# Varying a minibinder against CarD

A lone tryptophan stands out among the methionines, leucines and charged residues of this site on CarD, an RNA polymerase-binding transcription factor from Acidaminococcaceae. The binder has 83 residues and faces the site with two helices and nearby loops. Every structure and change in binding here comes from computation, not experiment.

Target sequence: MFAIGDKVVYPMHGAGIIEEIEERNLDGNIVEYFILQMLLGDMKVMIPKGNVERVGVRHIVDKKILTKVESVLKDRPENIMKTITWNRRFNMYLDKMKSGDIFEVADVVRTLAVQEDTKKLSTGERRLLNTAKQILLSEVMLVRSCDGPNSEAWLMKFFG

Starting binder, the first working design: MSSEKEDEEKLLKDLPALALILFVAIMEGRIVNFKNLPPDYRSEENQKKYIRIIREYAEMVPDYELVIKDGNVYVVKKSKSEQ

Structure prediction before any mutation:
């Protein structure tokens, strides 16, 4: 169940707050919409209340979950991704970001940040890394009640 | 610096992420029209930046061609031997 004031994540869009509920008359039917104020891009997003679970909207994680997210960010697994073509790697990153799962998004951030330390990222890889960071950090900001610079400092602790 | 200038700088910082969101929607078969974006994102200058970045993402998926027509942005699957 979602209510005004809830801190939520919309997959791909990052974290935000349910700011209000609006009614719209759609062909004689009253449809209620959640209005989400997203941190990313300072955007307002309208989602019909009946679609909110279907599109994957969830509450932000508990603060204790961030300790497990830190473990993902610290992990340095063997790099199997080198044997996969860029096209397939790109789609794999997008699928993880589309999942709405904080651990999957953190995995994308870790993987690309570690790659950046050892070799140059392509323009597309750089943009994916930056986007995954923005999605992750938007949730971290709301979970920790901190601002953008503090969330970035938190992230940098795990990378070199 | 005015609050309007500060808002412009924030938008430009976030533009690549917003462009990726639009690109994902396009790849899922949706038609994106910039007229439906929030007002701050509709300027002709920003639309050009969105399109440039979306094209860069589309180059990573070579089986599809990005089409822009009458403000609508979408993809079509490439046909063999198009003239």
């Amino acid at each position: 169940m979602f209510a005004i004031g809830d801190k939520v994540v919309y997959p791909m869009h990052g974290a935000g707050i349910i700011e209000e509920i609006e009614e719209r008359n759609l062909d004689g039917n009253i449809v209620e919409y959640f209005i989400l104020q997203m941190l990313l891009g300072d955007m307002k997003v309208m989602i019909p209340k009946g679609n909110v679970e279907r599109v994957g909207v969830r509450h932000i994680v508990d603060k204790k979950i961030l300790t497990k997210v830190e473990s993902v960010l610290k992990d340095r697994p063997e790099n199997i991704m080198k044997t996969i073509t860029w096209n397939r790697r790109f789609n794999m990153y997008l699928d993880k970001m589309k999942s709405g799962d904080i651990f999957e998004v953190a995995d994308v951030v870790r993987t690309l940040a570690v790659q950046e330390d050892t070799k140059k990222l392509s323009t597309g890889e750089r943009r994916l890394l930056n986007t995954a960071k923005q999605i992750l950090l938007s949730e971290v900001m709301l979970v920790r009640s901190c601002d953008g610079p503090n969330s970035e400092a938190w992230l940098m602790k795990f990378f070199g | 610096m005015s609050s309007e200038k500060e808002d412009e700088e924030k938008l430009l910082k976030d533009l690549p992420a917003l462009a990726l969101i639009l690109f994902v929607a396009i790849m899922e078969g949706r038609i994106v029209n910039f007229k439906n974006l929030p007002p701050d994102y509709r300027s002709e200058e920003n639309q050009k930046k969105y399109i440039r970045i979306i094209r860069e993402y589309a180059e990573m998926v070579p089986d599809y061609e990005l089409v822009i027509k009458d403000g609508n942005v979408y993809v079509v699957k490439k046909s063999k031997s198009e003239q």

## D14->E

Binder D14, in helix 1, touches target L40 and G41 and hydrogen-bonds to the G41 backbone. What does a longer acid do?

Predicted binding is much stronger, and this becomes the working design. E14 keeps the hydrogen bond and the L40 contact, while binder K13 gains a backbone hydrogen bond to target N130. Some other contacts lapse, but the extra reach may let the helix sit better.

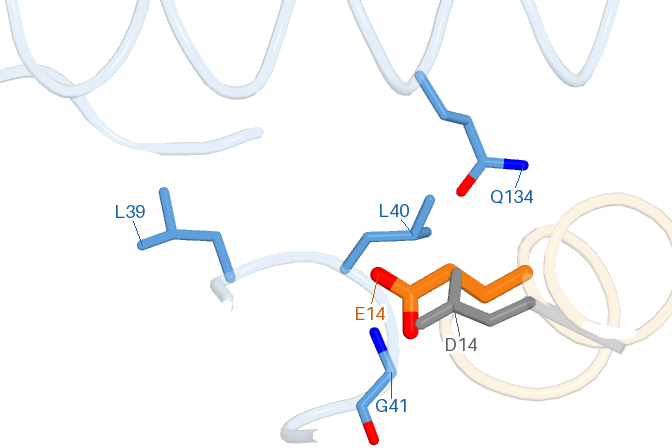
D14->E, with the old side chain gray, the new one orange, and target L39, L40, G41 and Q134 blue. Dashes in these pictures mark polar contacts in a single prediction; the text counts only contacts that most of the models share.

## V61->Y

Binder loop residue V61 has no consistent target contact. Does tyrosine change anything?

The score is about level, so valine stays. Y61 hydrogen-bonds to target N91, perhaps only replacing a bond to water.

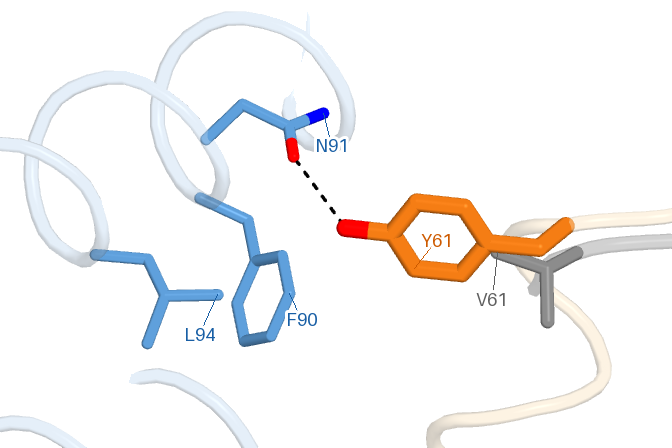
V61->Y beside target F90, N91 and L94.

## L18->Q

In helix 1, binder L18 rests against target L40, G41 and M43. How does glutamine fare?

Predicted affinity decreases sharply, and the binder cannot be placed reliably. A polar amide probably suits this greasy loop poorly.

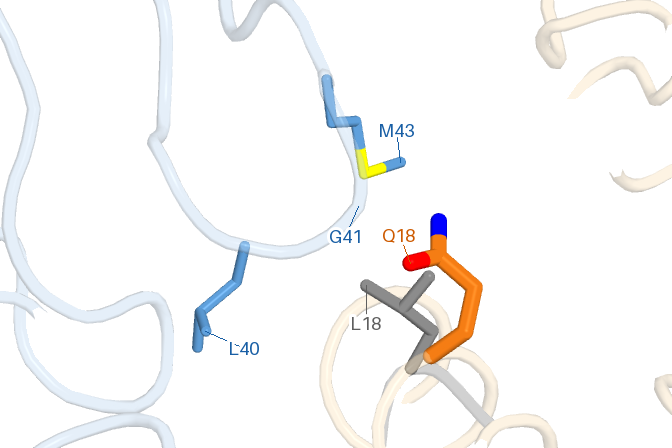
L18->Q near target L40, G41 and M43.

## E56->W

Binder E56, in helix 2, forms a salt bridge with target R127. What if an aromatic ring faces the arginine?

The calculation strongly disfavors it and yields no dependable pose. Lost charge pairing, added bulk or both could be responsible.

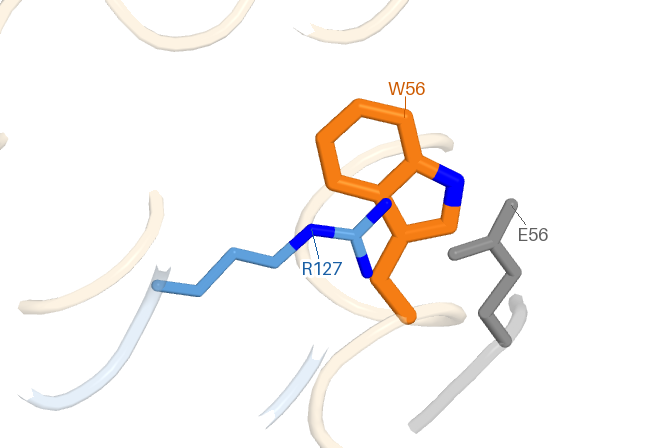
E56->W opposite target R127.

## L18->A

Binder L18 covers target L40, G41 and M43. How does a small nonpolar residue compare?

Alanine scores far below leucine, with the binding geometry uncertain. Together with the glutamine result, this suggests that the position needs both bulk and hydrophobicity.

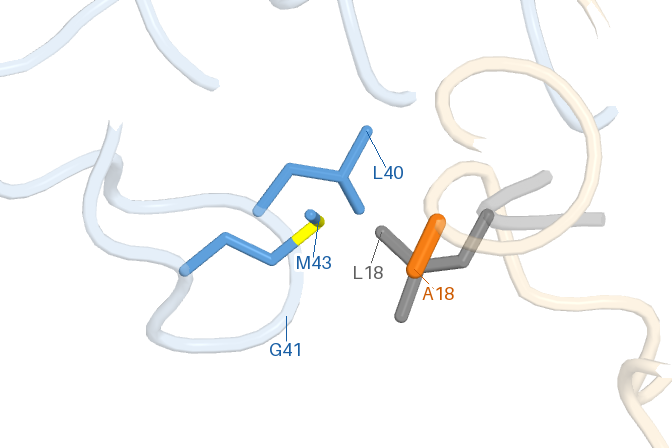
L18->A laid onto the working design's pose, with target L40, G41 and M43.

## E14->W

Binder E14 touches target L40 and hydrogen-bonds to the G41 backbone. What happens with tryptophan?

Predicted binding is weaker. W14 lies against target L40, G41 and M43 but makes no such bond, and binder K13 loses its links to target N130 and E152. The added surface apparently fails to repay those polar interactions.

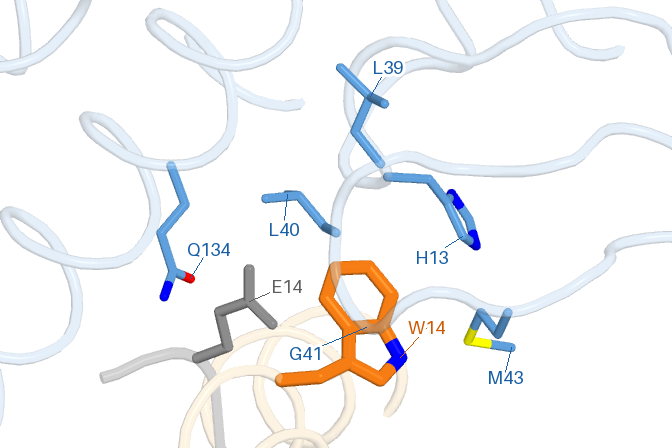
E14->W among target H13, L40, G41 and M43.

## E14->A

What if binder E14, with its contacts to target L40 and G41, is trimmed to alanine?

This design is far inferior by the score and has no settled pose. A methyl group cannot hydrogen-bond and offers little packing, so an anchor is probably lost.

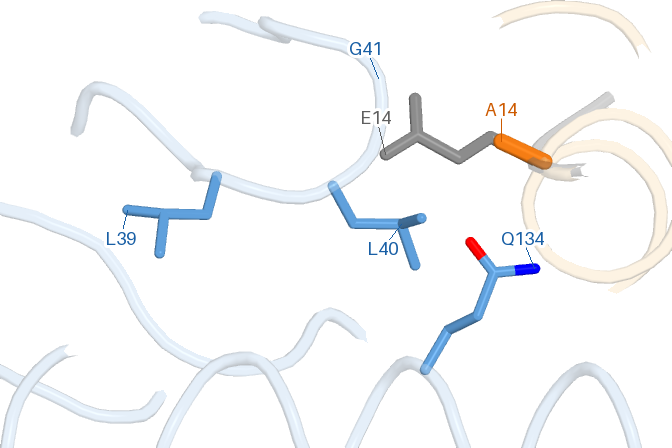
E14->A laid onto the working design's pose, with target L39, L40, G41 and Q134.

## E28->D

Binder E28, in helix 1, pairs with target K98. Does length matter when the charge is kept?

Predicted affinity decreases. D28 still makes the salt bridge, but binder L18 loses touch with target L40. Reaching the lysine with a shorter arm may tug the helix out of position.

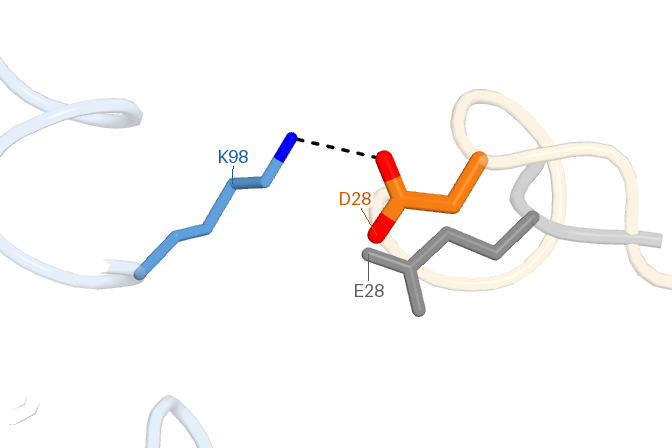
E28->D facing target K98.

## A17->S and V24->E

Along helix 1, binder A17 meets target L40 and T131, while binder V24 meets target M12, L94 and K98. How do serine and glutamate fare together?

Predicted binding is much weaker, and no trustworthy complex emerges. Burying a charge beside target M12 and L94 is a plausible cost, but the two mutations cannot be judged separately.

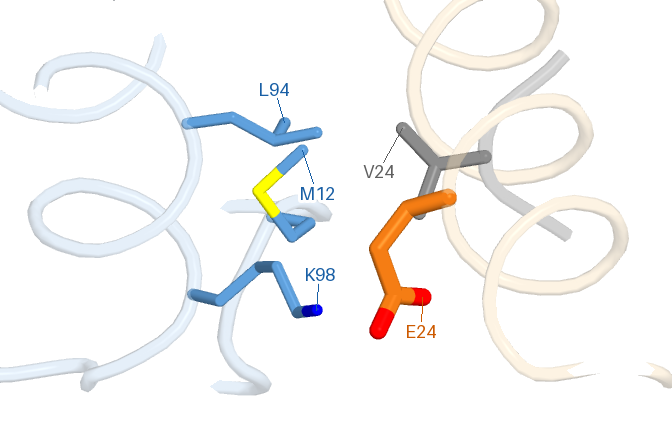
V24->E beside target M12, L94 and K98.

## L20->I

Binder L20, in helix 1, nestles among target M12, F90, L94 and T131. What does its isomer do?

Isoleucine is heavily disfavored by the calculation, leaving the pose in doubt. Size is unchanged, so shape is the likely cause: branching next to the backbone may fit this pocket badly.

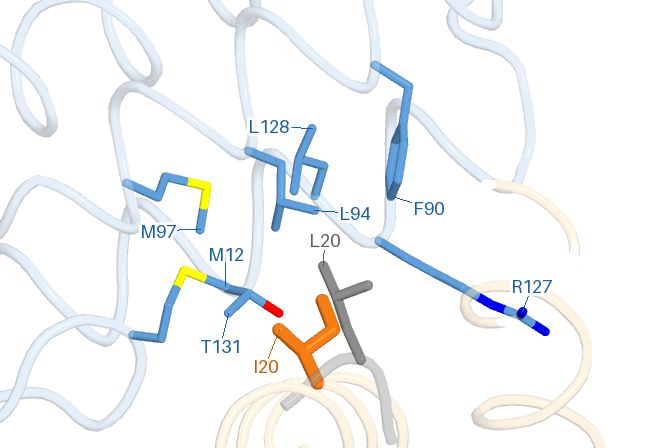
L20->I among target M12, F90, L94 and T131.

## I21->V and Y57->V

Binder I21, in helix 1, contacts target M12, H13 and L40, and binder Y57, in helix 2, leans on target F90. What follows if both become valine?

The pair scores far below the working design. V21 retains only target H13, and V57 touches target R127 instead of F90. Thinner hydrophobic packing probably explains the drop, though neither mutation is tested alone.

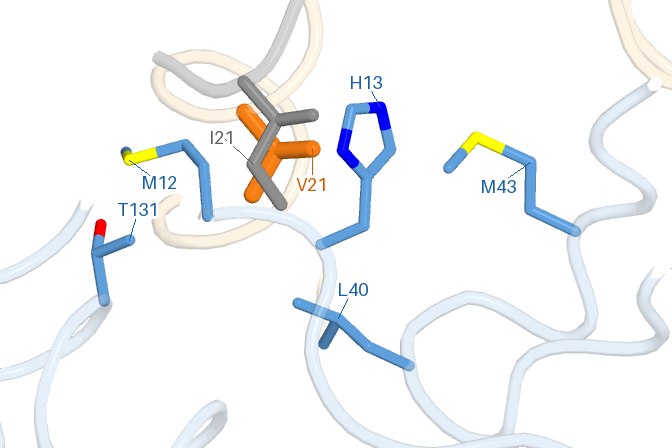
I21->V near target M12, H13 and L40.

## L18->K and E28->Q

Binder L18 lies on target L40, G41 and M43, and binder E28 bridges to target K98. What comes of adding a charge at one position and removing it at the other?

Predicted affinity decreases steeply, with no clear placement of the binder. Lysine on a hydrophobic patch and a missing salt bridge could each contribute.

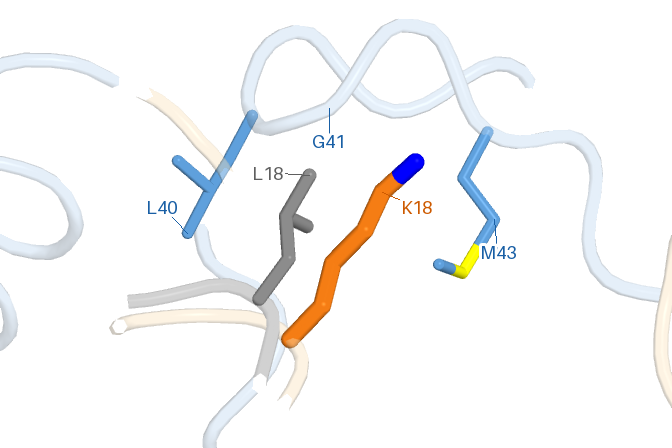
L18->K beside target L40, G41 and M43.

## Y41->S

Binder Y41 reaches from a loop to touch target G41. How does serine compare?

It is inferior by the score. S41 makes no lasting contact, and although binder F23 and Y57 gain contacts with target F90 and R127 respectively, these seem not to replace the ring's cover of the target loop.

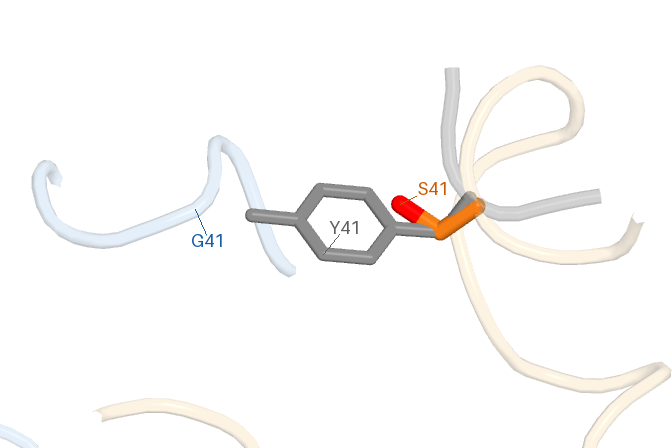
Y41->S near target G41.

## A17->Q

Binder A17 sits against target L40 and T131. What does a long amide do here?

Predicted binding is weaker. Q17 touches target L40 and hydrogen-bonds to its backbone, but the binder shifts, and its K13 loses target N130 and E152. The space seems too tight for glutamine.

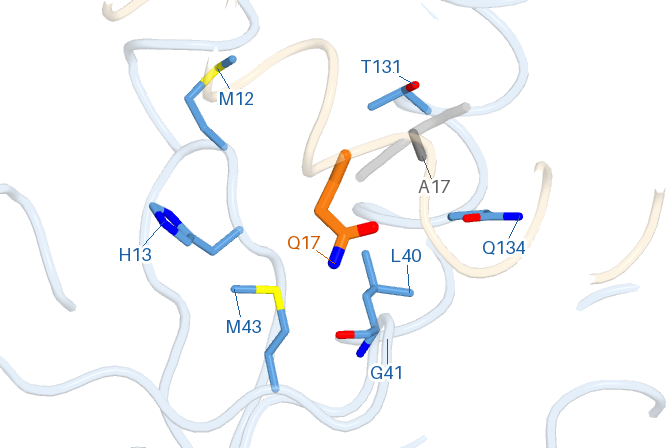
A17->Q among target L40, G41, T131 and Q134.

## P16->D and D40->K

Binder P16, in helix 1, only grazes target N130 and T131, and binder D40, in a loop, has no regular partner. How does the design fare with aspartate at 16 and lysine at 40?

Predicted affinity increases, and both mutations join the working design. K40 forms a salt bridge with target D42, while D16 just brushes target R127, N130 and T131. Binder P38 gains target M43, though binder E14 loses its contacts. Better charge matching or removing a helical proline may help, but their shares are unknown.

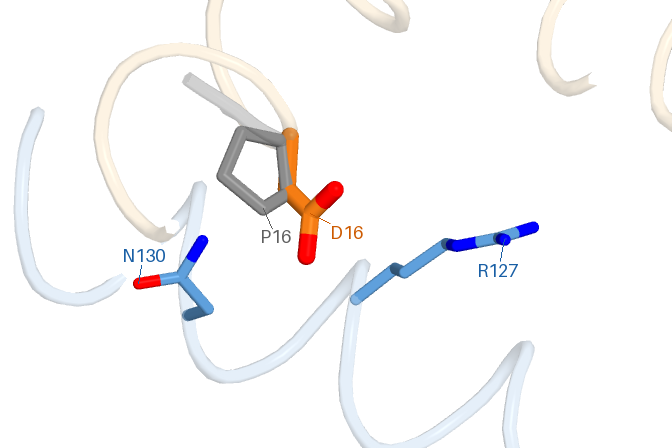
P16->D near target R127 and N130.

## V61->Y alongside D16 and K40

Binder V61 still lacks a consistent contact. What does tyrosine do in this setting?

It is favored by the calculation and is carried forward. Y61 again hydrogen-bonds to target N91, but now also lies against target F90, which binder F23 releases. That ring contact may explain why the same mutation was neutral before.

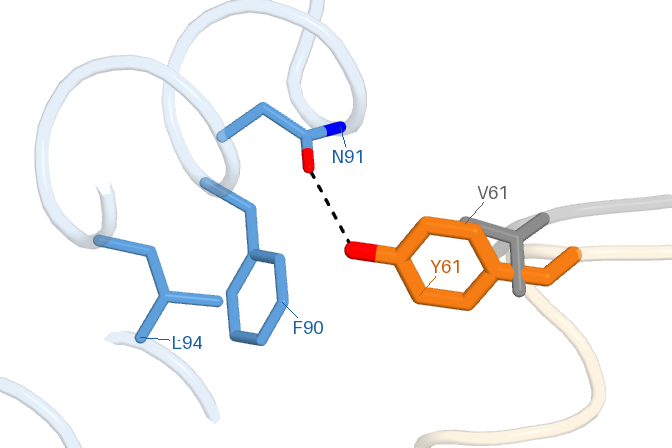
V61->Y with target F90, N91 and L94.

## What CarD wants from a binder

The best design overall carries D14->E, P16->D, D40->K and V61->Y. It scores far above the start, with a confidently modelled interface.

Final sequence: MSSEKEDEEKLLKELDALALILFVAIMEGRIVNFKNLPPKYRSEENQKKYIRIIREYAEMYPDYELVIKDGNVYVVKKSKSEQ

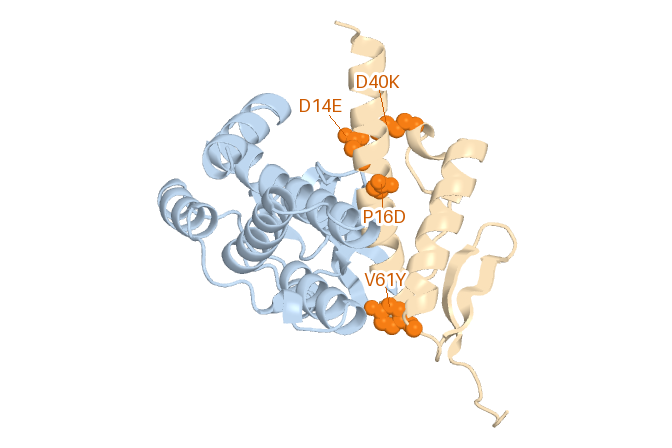
The final complex, with the target pale blue, the binder pale orange, and side chains that differ from the start as orange spheres.

The predictions favor a closely fitted hydrophobic face on binder helix 1: small A17 against target T131, L18 on target M43, and L20 among target M12, F90, L94 and T131. Binder I21 and V24 complete that face, though each is varied only in a pair. Around it, binder Y41 covers target G41, binder Y57, M60 and Y61 gather on target F90, and M60 also reaches the target tryptophan, W86.

At the rim, the calculation prefers glutamate at binder positions 28 and 56, opposite target K98 and R127. It also favors the D16 and K40 pair, and glutamate at 14, although that residue's contacts do not persist in the final model.

The predictions argue against polar or charged residues on the hydrophobic face, shrinking binder L18 or Y41, enlarging A17, changing the branching of L20 and shortening E28. A new hydrogen bond alone does not ensure a predicted gain, and a neutral mutation can merit another try once the rest of the binder changes.